# Substitutions in a nanobody against a bacterial carrier domain-containing protein

The starting design is a 125-residue nanobody (VHH) that sits against a largely helical surface of a bacterial carrier domain-containing protein, chiefly through CDR1 and CDR3. All structures and binding outcomes here are computational estimates, and none has been measured.

Target sequence: MSADPTLVAGGNLGEVVRQIVADVLMVPVARVQPTTELVMELGAESIDFLDVVFRLEQALGKKIPLSRWGDFVKERLAGQDLASGITTDIVREFAEHEAAVP

Starting design: QVQLVESGGGLVQTGGSLRLSCAASGRTFRLYAMGWFRQAPGKEREFVSSISTSGGSTFYANSVKGRFTISRDNAKNTVYLQMNSLKAEDTAVYYCAARFFTFLSLGSPSAYDYWGQGTQVTVSS

Structure prediction before any mutation:
């Protein structure tokens, strides 16, 4: 997995997110699939998402306030259980949102 | 969906004690840090106490230190607030709250993801 011009436009951002999550949680990228529950299946803790957001900042070349991640997850899951609801796709959706805004 | 239900509130005289309970629904309780907040009439909701997911770390507002004790029983999906040496200024509705992202401010209501309905505590002289 490597940088790709379409990544900046959101083309391969899903693969970037999968690799970031795999690196942060120290699991093979094959275990990080779109519907994988990061907390319940891979043991992610609150602080691991700090590291995920930091790596997204590096990949996107912009600052991402931690509160924006928290707000995105809470809105996207609409009151559902956060611990069981955070999937790789939620992180990808956040990354795509962040890539689309200034 | 995480639901929180407080109980144990009531009327008590100054110097008395009450124990509040907060029962959480679901199987993910152990993954949340928990807090107690209170709100008196005409005032903003204020932080009282919080406890880490394991129970290994506890925090208290200065106004309650030494008088209130937070604890949790993850097997029973319950968090407790033991309130001793109660004062008239402790009169308020007490709310239980849960948060997942523990890197956010523990004293800010906006950092908490789920809230109970509240239980009234009234301290009379």
């Amino acid at each position: 997995m490597s940088a790709d011009p379409t990544l900046v436009a959101g083309g391969n951002l899903g693969e970037v997110v999968r690799q970031i999550v795999a690196d942060v949680l120290m699991v093979p990228v094959a275990r990080v699939q779109p519907t994988t529950e990061l907390v319940m299946e891979l043991g992610a803790e609150s602080i691991d998402f700090l590291d995920v957001v930091f790596r997204l900042e590096q990949a996107l070349g912009k600052k991402i306030p931690l509160s924006r991640w928290g707000d995105f997850v809470k809105e996207r899951l609409a009151g559902q259980d956060l611990a069981s609801g955070i999937t790789t796709d939620i992180v990808r959706e956040f990354a795509e949102h962040e890539a689309a805004v200034p | 969906q995480v639901q929180l239900v407080e109980s144990g509130g009531g009327l008590v005289q100054t110097g008395g004690s009450l124990r509040l309970s907060c029962a959480a629904s679901g199987r993910t309780f152990r993954l949340y840090a928990m807090g107690w907040f209170r709100q008196a009439p005409g005032k903003e909701r204020e932080f009282v106490s919080s406890i880490s997911t394991s129970g290994g770390s506890t925090f208290y507002a200065n106004s309650v230190k030494g008088r209130f004790t937070i604890s949790r029983d993850n097997a029973k999906n319950t968090v407790y607030l033991q309130m001793n040496s109660l004062k008239a200024e402790d009169t308020a509705v007490y709310y239980c709250a849960a948060r997942f992202f523990t890197f956010l401010s523990l004293g800010s209501p906006s950092a908490y993801d789920y809230w109970g309905q509240g239980t009234q505590v009234t301290v009379s002289s």

Numbering is sequential along each chain and follows no antibody scheme. In CDR3, Phe100 lies against target Val39, Ser46, Phe49, Leu82, Ala83 and Ile86. Binder Phe101 meets target Phe49, Trp69, Gly70, Val73 and Ile86, while binder Phe103 covers target Ser46, Leu50 and Leu66.

Polar contacts accompany these rings. In CDR1, Thr28 and Tyr32 hydrogen-bond to target Asp81, and Tyr32 also bonds to the backbone of target Leu82 and Ala83. Binder Asp113 forms a salt bridge with target Lys74. Each design is compared with the parent sequence, meaning the best design up to that point.

## F103V+Y112A+D113S

The predicted outcome for F103V+Y112A+D113S, relative to the parent sequence, is a large loss. Valine has less reach than Phe103 toward target Leu50 and Leu66, serine cannot form the salt bridge to target Lys74, and alanine removes a ring that grazes the same lysine. The variant cannot be placed reliably on the target, and any of the three substitutions may contribute.

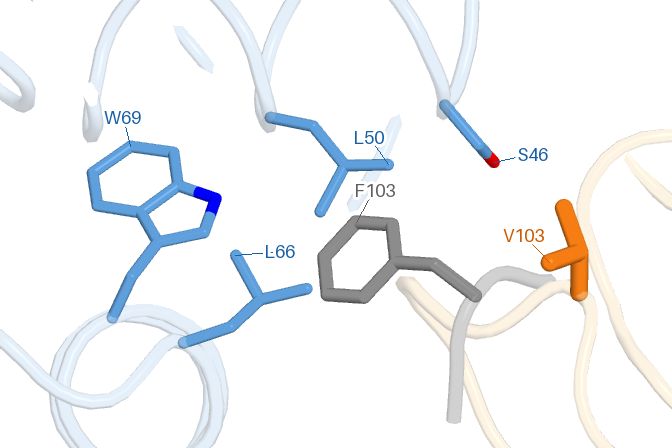
F103V beside target Ser46, Leu50, Leu66 and Trp69, with the old side chain gray, the new one orange and target residues blue. Dashes in these pictures mark polar contacts in a single prediction; a bond that most other predictions lack is treated as absent in the text.

## Y32W+F100L+D113G

For Y32W+F100L+D113G, the computed verdict is a severely impaired binder. Tryptophan lacks the hydroxyl of Tyr32, leucine offers less surface than Phe100, and glycine removes the charge facing target Lys74. No dependable binding geometry emerges, plausibly because polar and nonpolar contacts are disturbed together.

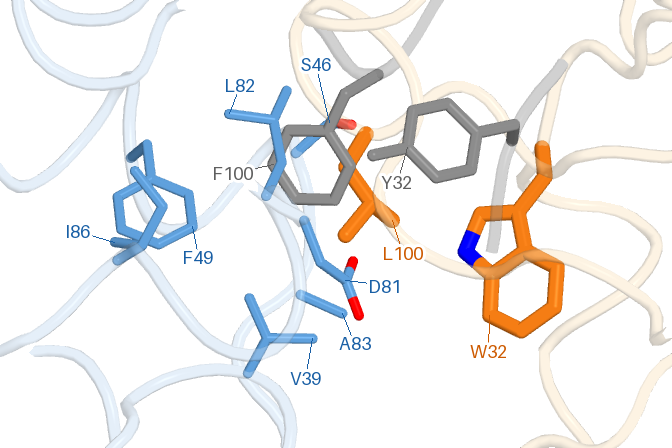
F100L and Y32W with target Val39, Ser46, Asp81, Leu82 and Ala83.

## Y32R+F101E+F103H

Should the binder carry Y32R+F101E+F103H, its affinity is expected to fall sharply. Two phenylalanines that face mostly nonpolar target surface become polar, and a flexible cation replaces Tyr32. Burying glutamate near target Val73 and Ile86 is probably costly, although the complex is too uncertain to show this.

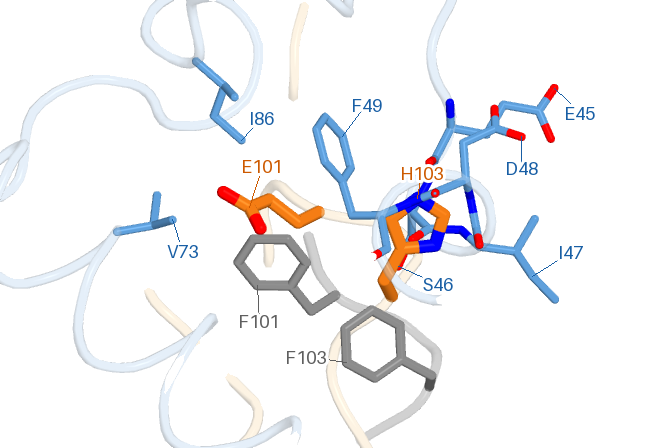
F101E and F103H laid onto the parent's pose, near target Glu45, Ser46, Phe49, Val73 and Ile86.

## Y32K+F103W+S110G

The Y32K+F103W+S110G variant is predicted to bind far worse. Lysine is unlikely to reproduce the hydrogen bonds of Tyr32, tryptophan enlarges the ring facing target Leu50, and glycine replaces a serine that only brushes target Lys74. Without a reliable complex, the loss cannot be assigned to one substitution.

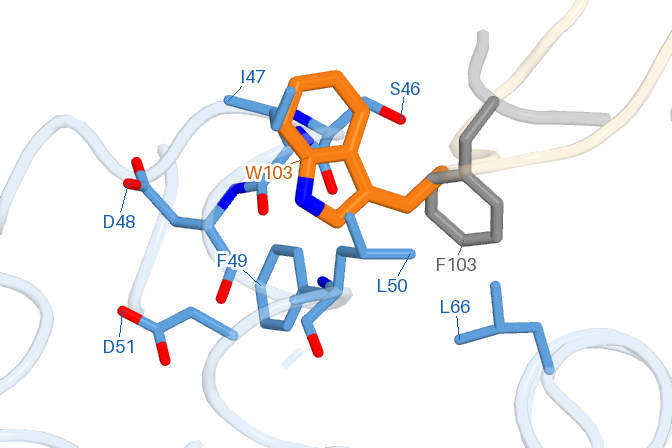
F103W laid onto the parent's pose, near target Ser46, Phe49, Leu50 and Leu66.

## L31M+F101Y

Against the parent sequence, L31M+F101Y gives a large loss in modelled binding. Binder Met31 extends beyond the leucine's contact with target Ala83 to reach Val39, Glu45 and Phe49. Binder Tyr101 keeps target Phe49, Trp69 and Gly70 but loses Val73 and Ile86, and the backbone hydrogen bond from binder Phe100 to target Ser46 disappears. The added hydroxyl may suit this nonpolar patch poorly, or the methionine may displace CDR3.

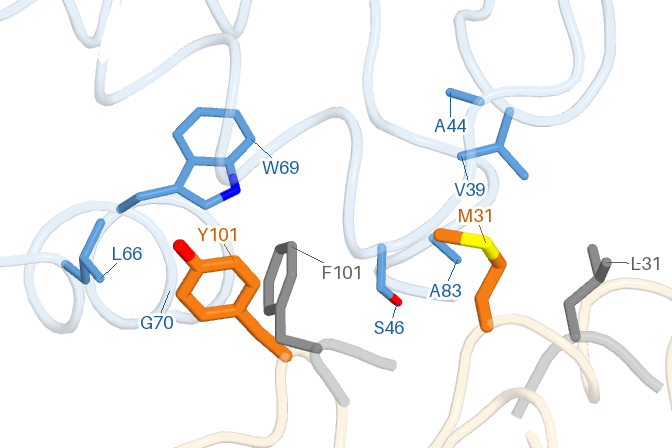
F101Y and L31M with target Val39, Ser46, Trp69, Gly70 and Ala83.

## Y112Q

The prediction for Y112Q is a greatly weakened binder. Binder Tyr112 makes only glancing contact with target Lys74, yet the glutamine variant has no well-defined position on the target. Direct contacts do not explain this; the ring may support the conformation of CDR3.

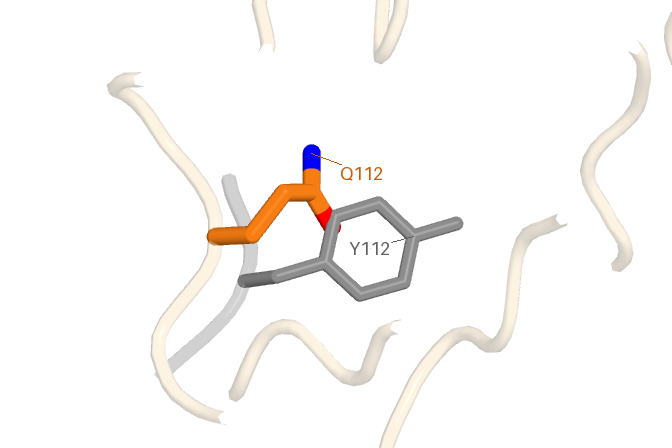
Y112Q, with no target residue close enough to be drawn.

## R30H+S57D+G107D

With R30H+S57D+G107D, affinity is expected to rise. None of these binder positions touches the target steadily before or after substitution, so contacts leave the gain unexplained. A more negative net charge or altered loop preferences could be involved. All three substitutions pass into the parent sequence.

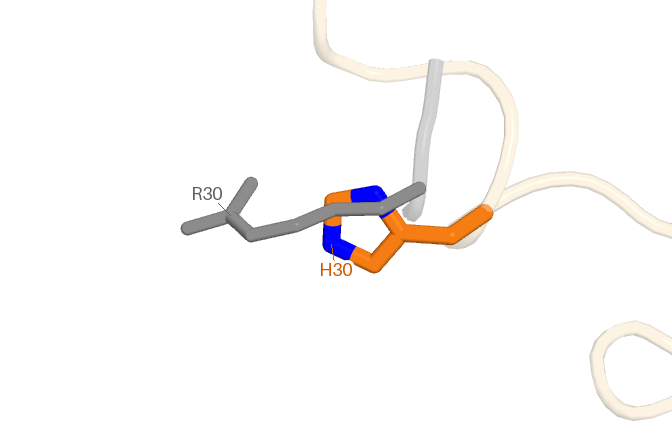
R30H, with no target residue within drawing distance.

## L31A

The L31A variant binds better in the prediction and becomes the parent sequence. Binder Leu31 rests against target Ala83, whereas alanine only skims Ala83 and Val39. Binder Phe101 gains contact with target Lys74 and gives up Phe49 and Trp69, binder Phe100 also leaves Phe49, and binder Asp113 regains its salt bridge to Lys74. The smaller side chain may let CDR3 settle more favorably.

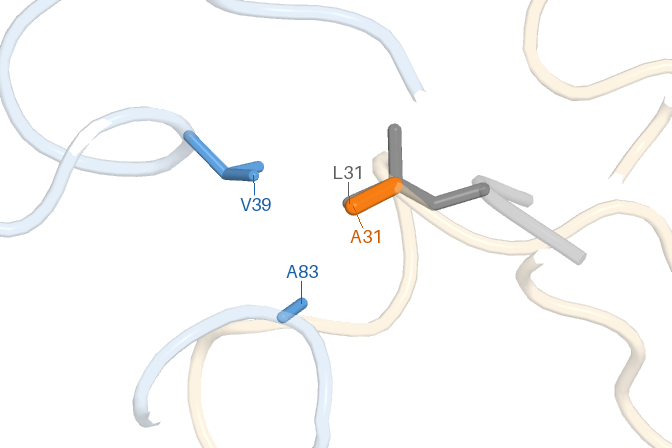
L31A beside target Val39 and Ala83.

## F101M

The computed outcome for F101M, compared with the new parent sequence, is a large loss. Binder Phe101 contacts target Gly70, Val73, Lys74 and Leu82, whereas methionine leaves them all and meets Glu45. Hydrophobicity alone appears insufficient, suggesting that this site prefers a flat, rigid ring.

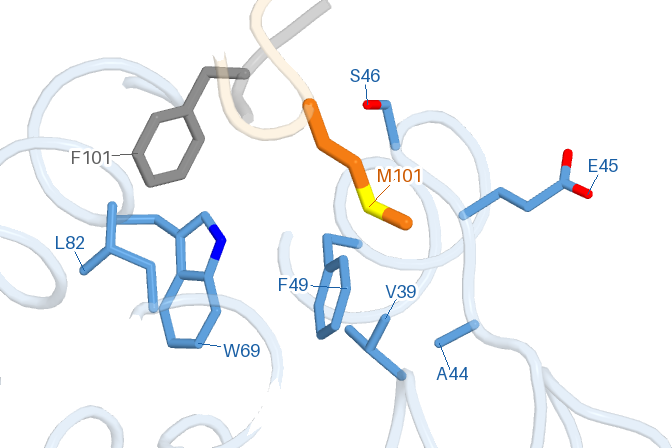
F101M with target Glu45, Ser46, Phe49, Trp69 and Leu82.

## F100A

For F100A, the modelled verdict is a much poorer binder. Binder Phe100 engages target Val39, Leu82, Ala83 and Ile86, with a backbone hydrogen bond to Ser46. Alanine has only marginal contact with target Ser46, Lys74 and Leu82. Binder Phe101 shifts from target Gly70 and Val73 toward Val39 and Ala83, apparently filling the vacancy at the expense of its own site.

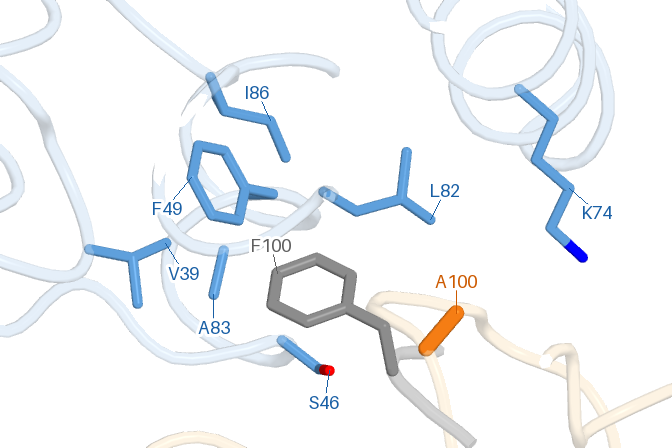
F100A with target Val39, Ser46, Leu82, Ala83 and Ile86.

## Y32N+F100L+F101M

If the binder carries Y32N+F100L+F101M, its predicted affinity drops steeply. Three interface rings disappear, and no trustworthy arrangement of the complex remains. F101M is already unfavorable alone, and asparagine is probably too short to replace Tyr32 against target Asp81, Leu82 and Ala83.

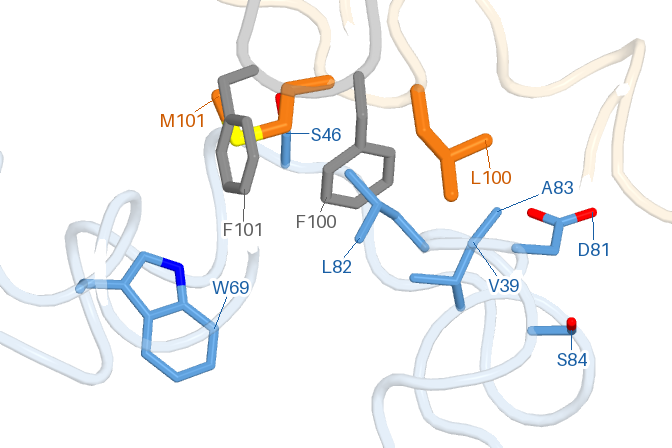
F100L and F101M laid onto the parent's pose, near target Val39, Ser46, Trp69, Leu82 and Ala83.

## R27H+Y32R+F100Y

The R27H+Y32R+F100Y variant is computed to bind much more weakly. Histidine, being mostly neutral, is unlikely to keep the salt bridge from binder Arg27 to target Glu37. Arginine changes the hydrogen-bonding geometry at binder position 32, and Tyr100 brings a hydroxyl to a mainly nonpolar site. These explanations are tentative because the variant's placement is unresolved.

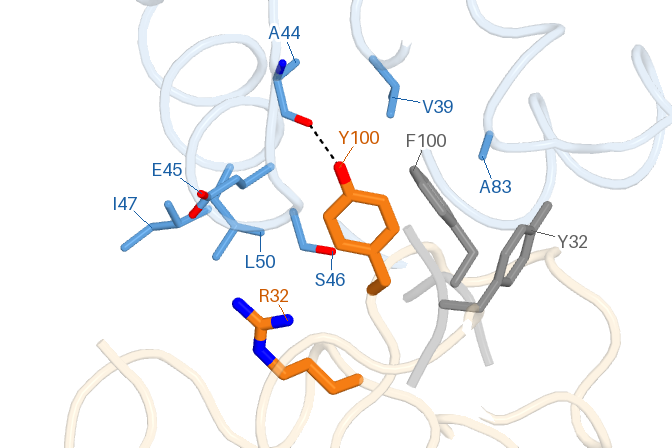
F100Y and Y32R with target Val39, Glu45, Ser46 and Ala83.

## T28F+F101E

Relative to the parent sequence, T28F+F101E is a large predicted loss. Binder Thr28 fits against target Met40, Asp81 and Ala83, and phenylalanine cannot supply its side-chain hydrogen bonding. Glutamate replaces the ring over target Gly70, Val73 and Leu82, and nearby Lys74 seems not to compensate. The binding mode is uncertain, and the two effects cannot be separated.

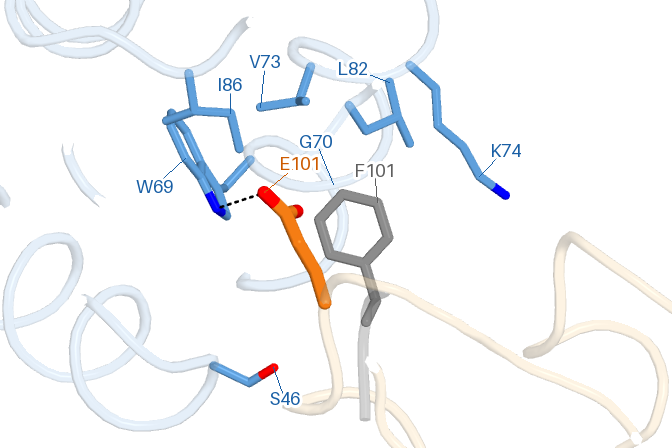
F101E with target Gly70, Val73, Lys74 and Leu82.

## H30R+F103W

The computed verdict on H30R+F103W is an improved binder, and both substitutions are kept. Binder Phe103 contacts target Leu50 and Leu66; tryptophan retains Leu50 and exchanges Leu66 for Ser46 and Trp69. The restored binder Arg30 touches target Met40 more lightly than histidine does. The broader indole is a plausible source of the gain, though it is not tested alone. Its acceptance here suggests that the loss with Y32K+F103W+S110G arises from the accompanying substitutions or the different parent.

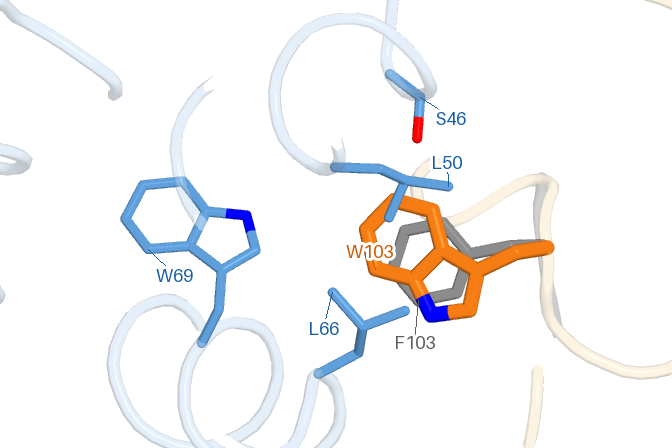
F103W with target Ser46, Leu50, Leu66 and Trp69.

## Y32G

Should the binder carry Y32G, its affinity is expected to fall greatly. Glycine removes the side chain that bonds to target Asp81 and the backbone of Leu82 and Ala83, and the nanobody no longer adopts a convincing pose. This single substitution supports an anchoring role for Tyr32, although added CDR1 flexibility may also matter.

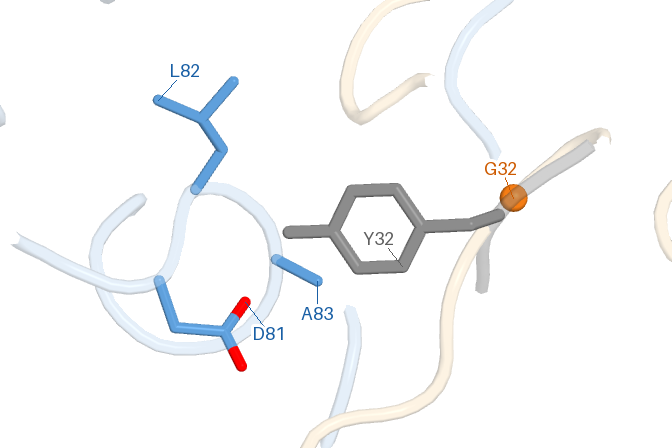
Y32G laid onto the parent's pose, beside target Asp81, Leu82 and Ala83.

## Y32D+F100Y+D113V

The Y32D+F100Y+D113V variant is predicted to bind far less well. Aspartate in place of Tyr32 could repel target Asp81, Tyr100 adds polarity near target Val39 and Ile86, and valine replaces an aspartate resting against target Leu82. The new contacts cannot be established, so individual contributions remain unknown.

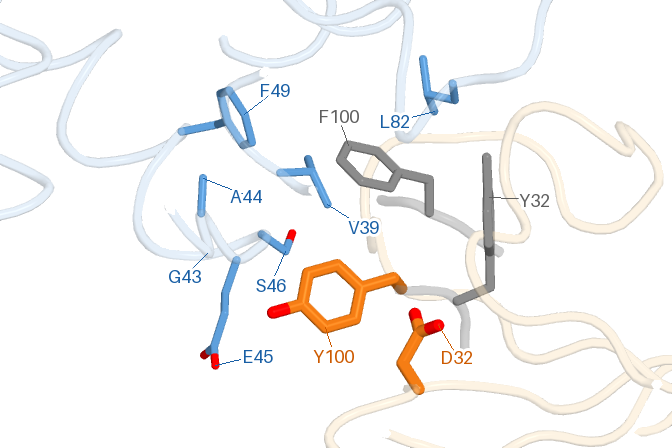
F100Y and Y32D with target Val39, Glu45, Ser46, Phe49 and Leu82.

## L31A+S57D+F103W+G107D

The best design overall is the one produced by H30R+F103W. With position 30 back to arginine, it differs from the start by L31A+S57D+F103W+G107D. It is predicted to bind far better than the starting design, and its interface is modelled with confidence.

Final design: QVQLVESGGGLVQTGGSLRLSCAASGRTFRAYAMGWFRQAPGKEREFVSSISTSGGDTFYANSVKGRFTISRDNAKNTVYLQMNSLKAEDTAVYYCAARFFTWLSLDSPSAYDYWGQGTQVTVSS

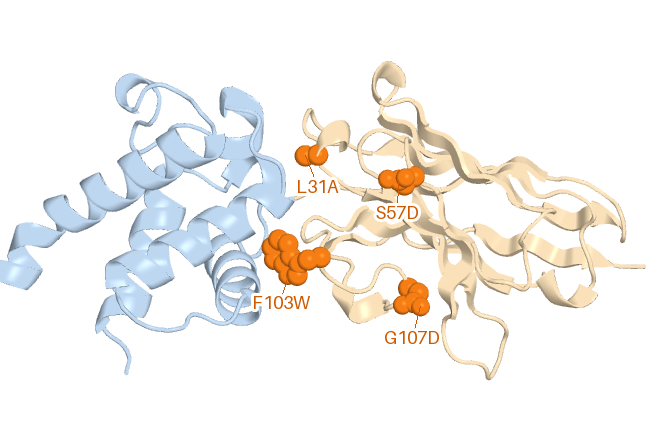
The final complex, with the target pale blue, the binder pale orange and side chains that differ from the start as orange spheres.

The predictions favor an aromatic CDR3: Phe100 against target Val39, Leu82, Ala83 and Ile86, Phe101 against target Gly70, Val73, Lys74 and Leu82, and Trp103 against target Ser46, Leu50 and Trp69. The binder backbone at positions 100 and 102 hydrogen-bonds to target Ser46. The favored design also holds the target's Gln80 to Ala83 segment through hydrogen bonds from binder Thr28, Tyr32 and Tyr114, and pairs binder Arg27 with target Glu37.

Elsewhere on the binder, the predictions prefer a small side chain at position 31 and retention of Tyr112 despite its minimal contact. They argue most directly against removing the rings at positions 32, 100 and 101. Adding a hydroxyl at 100 or 101, or a charge at 32 or 101, also appears unfavorable, although that evidence comes only from combined substitutions.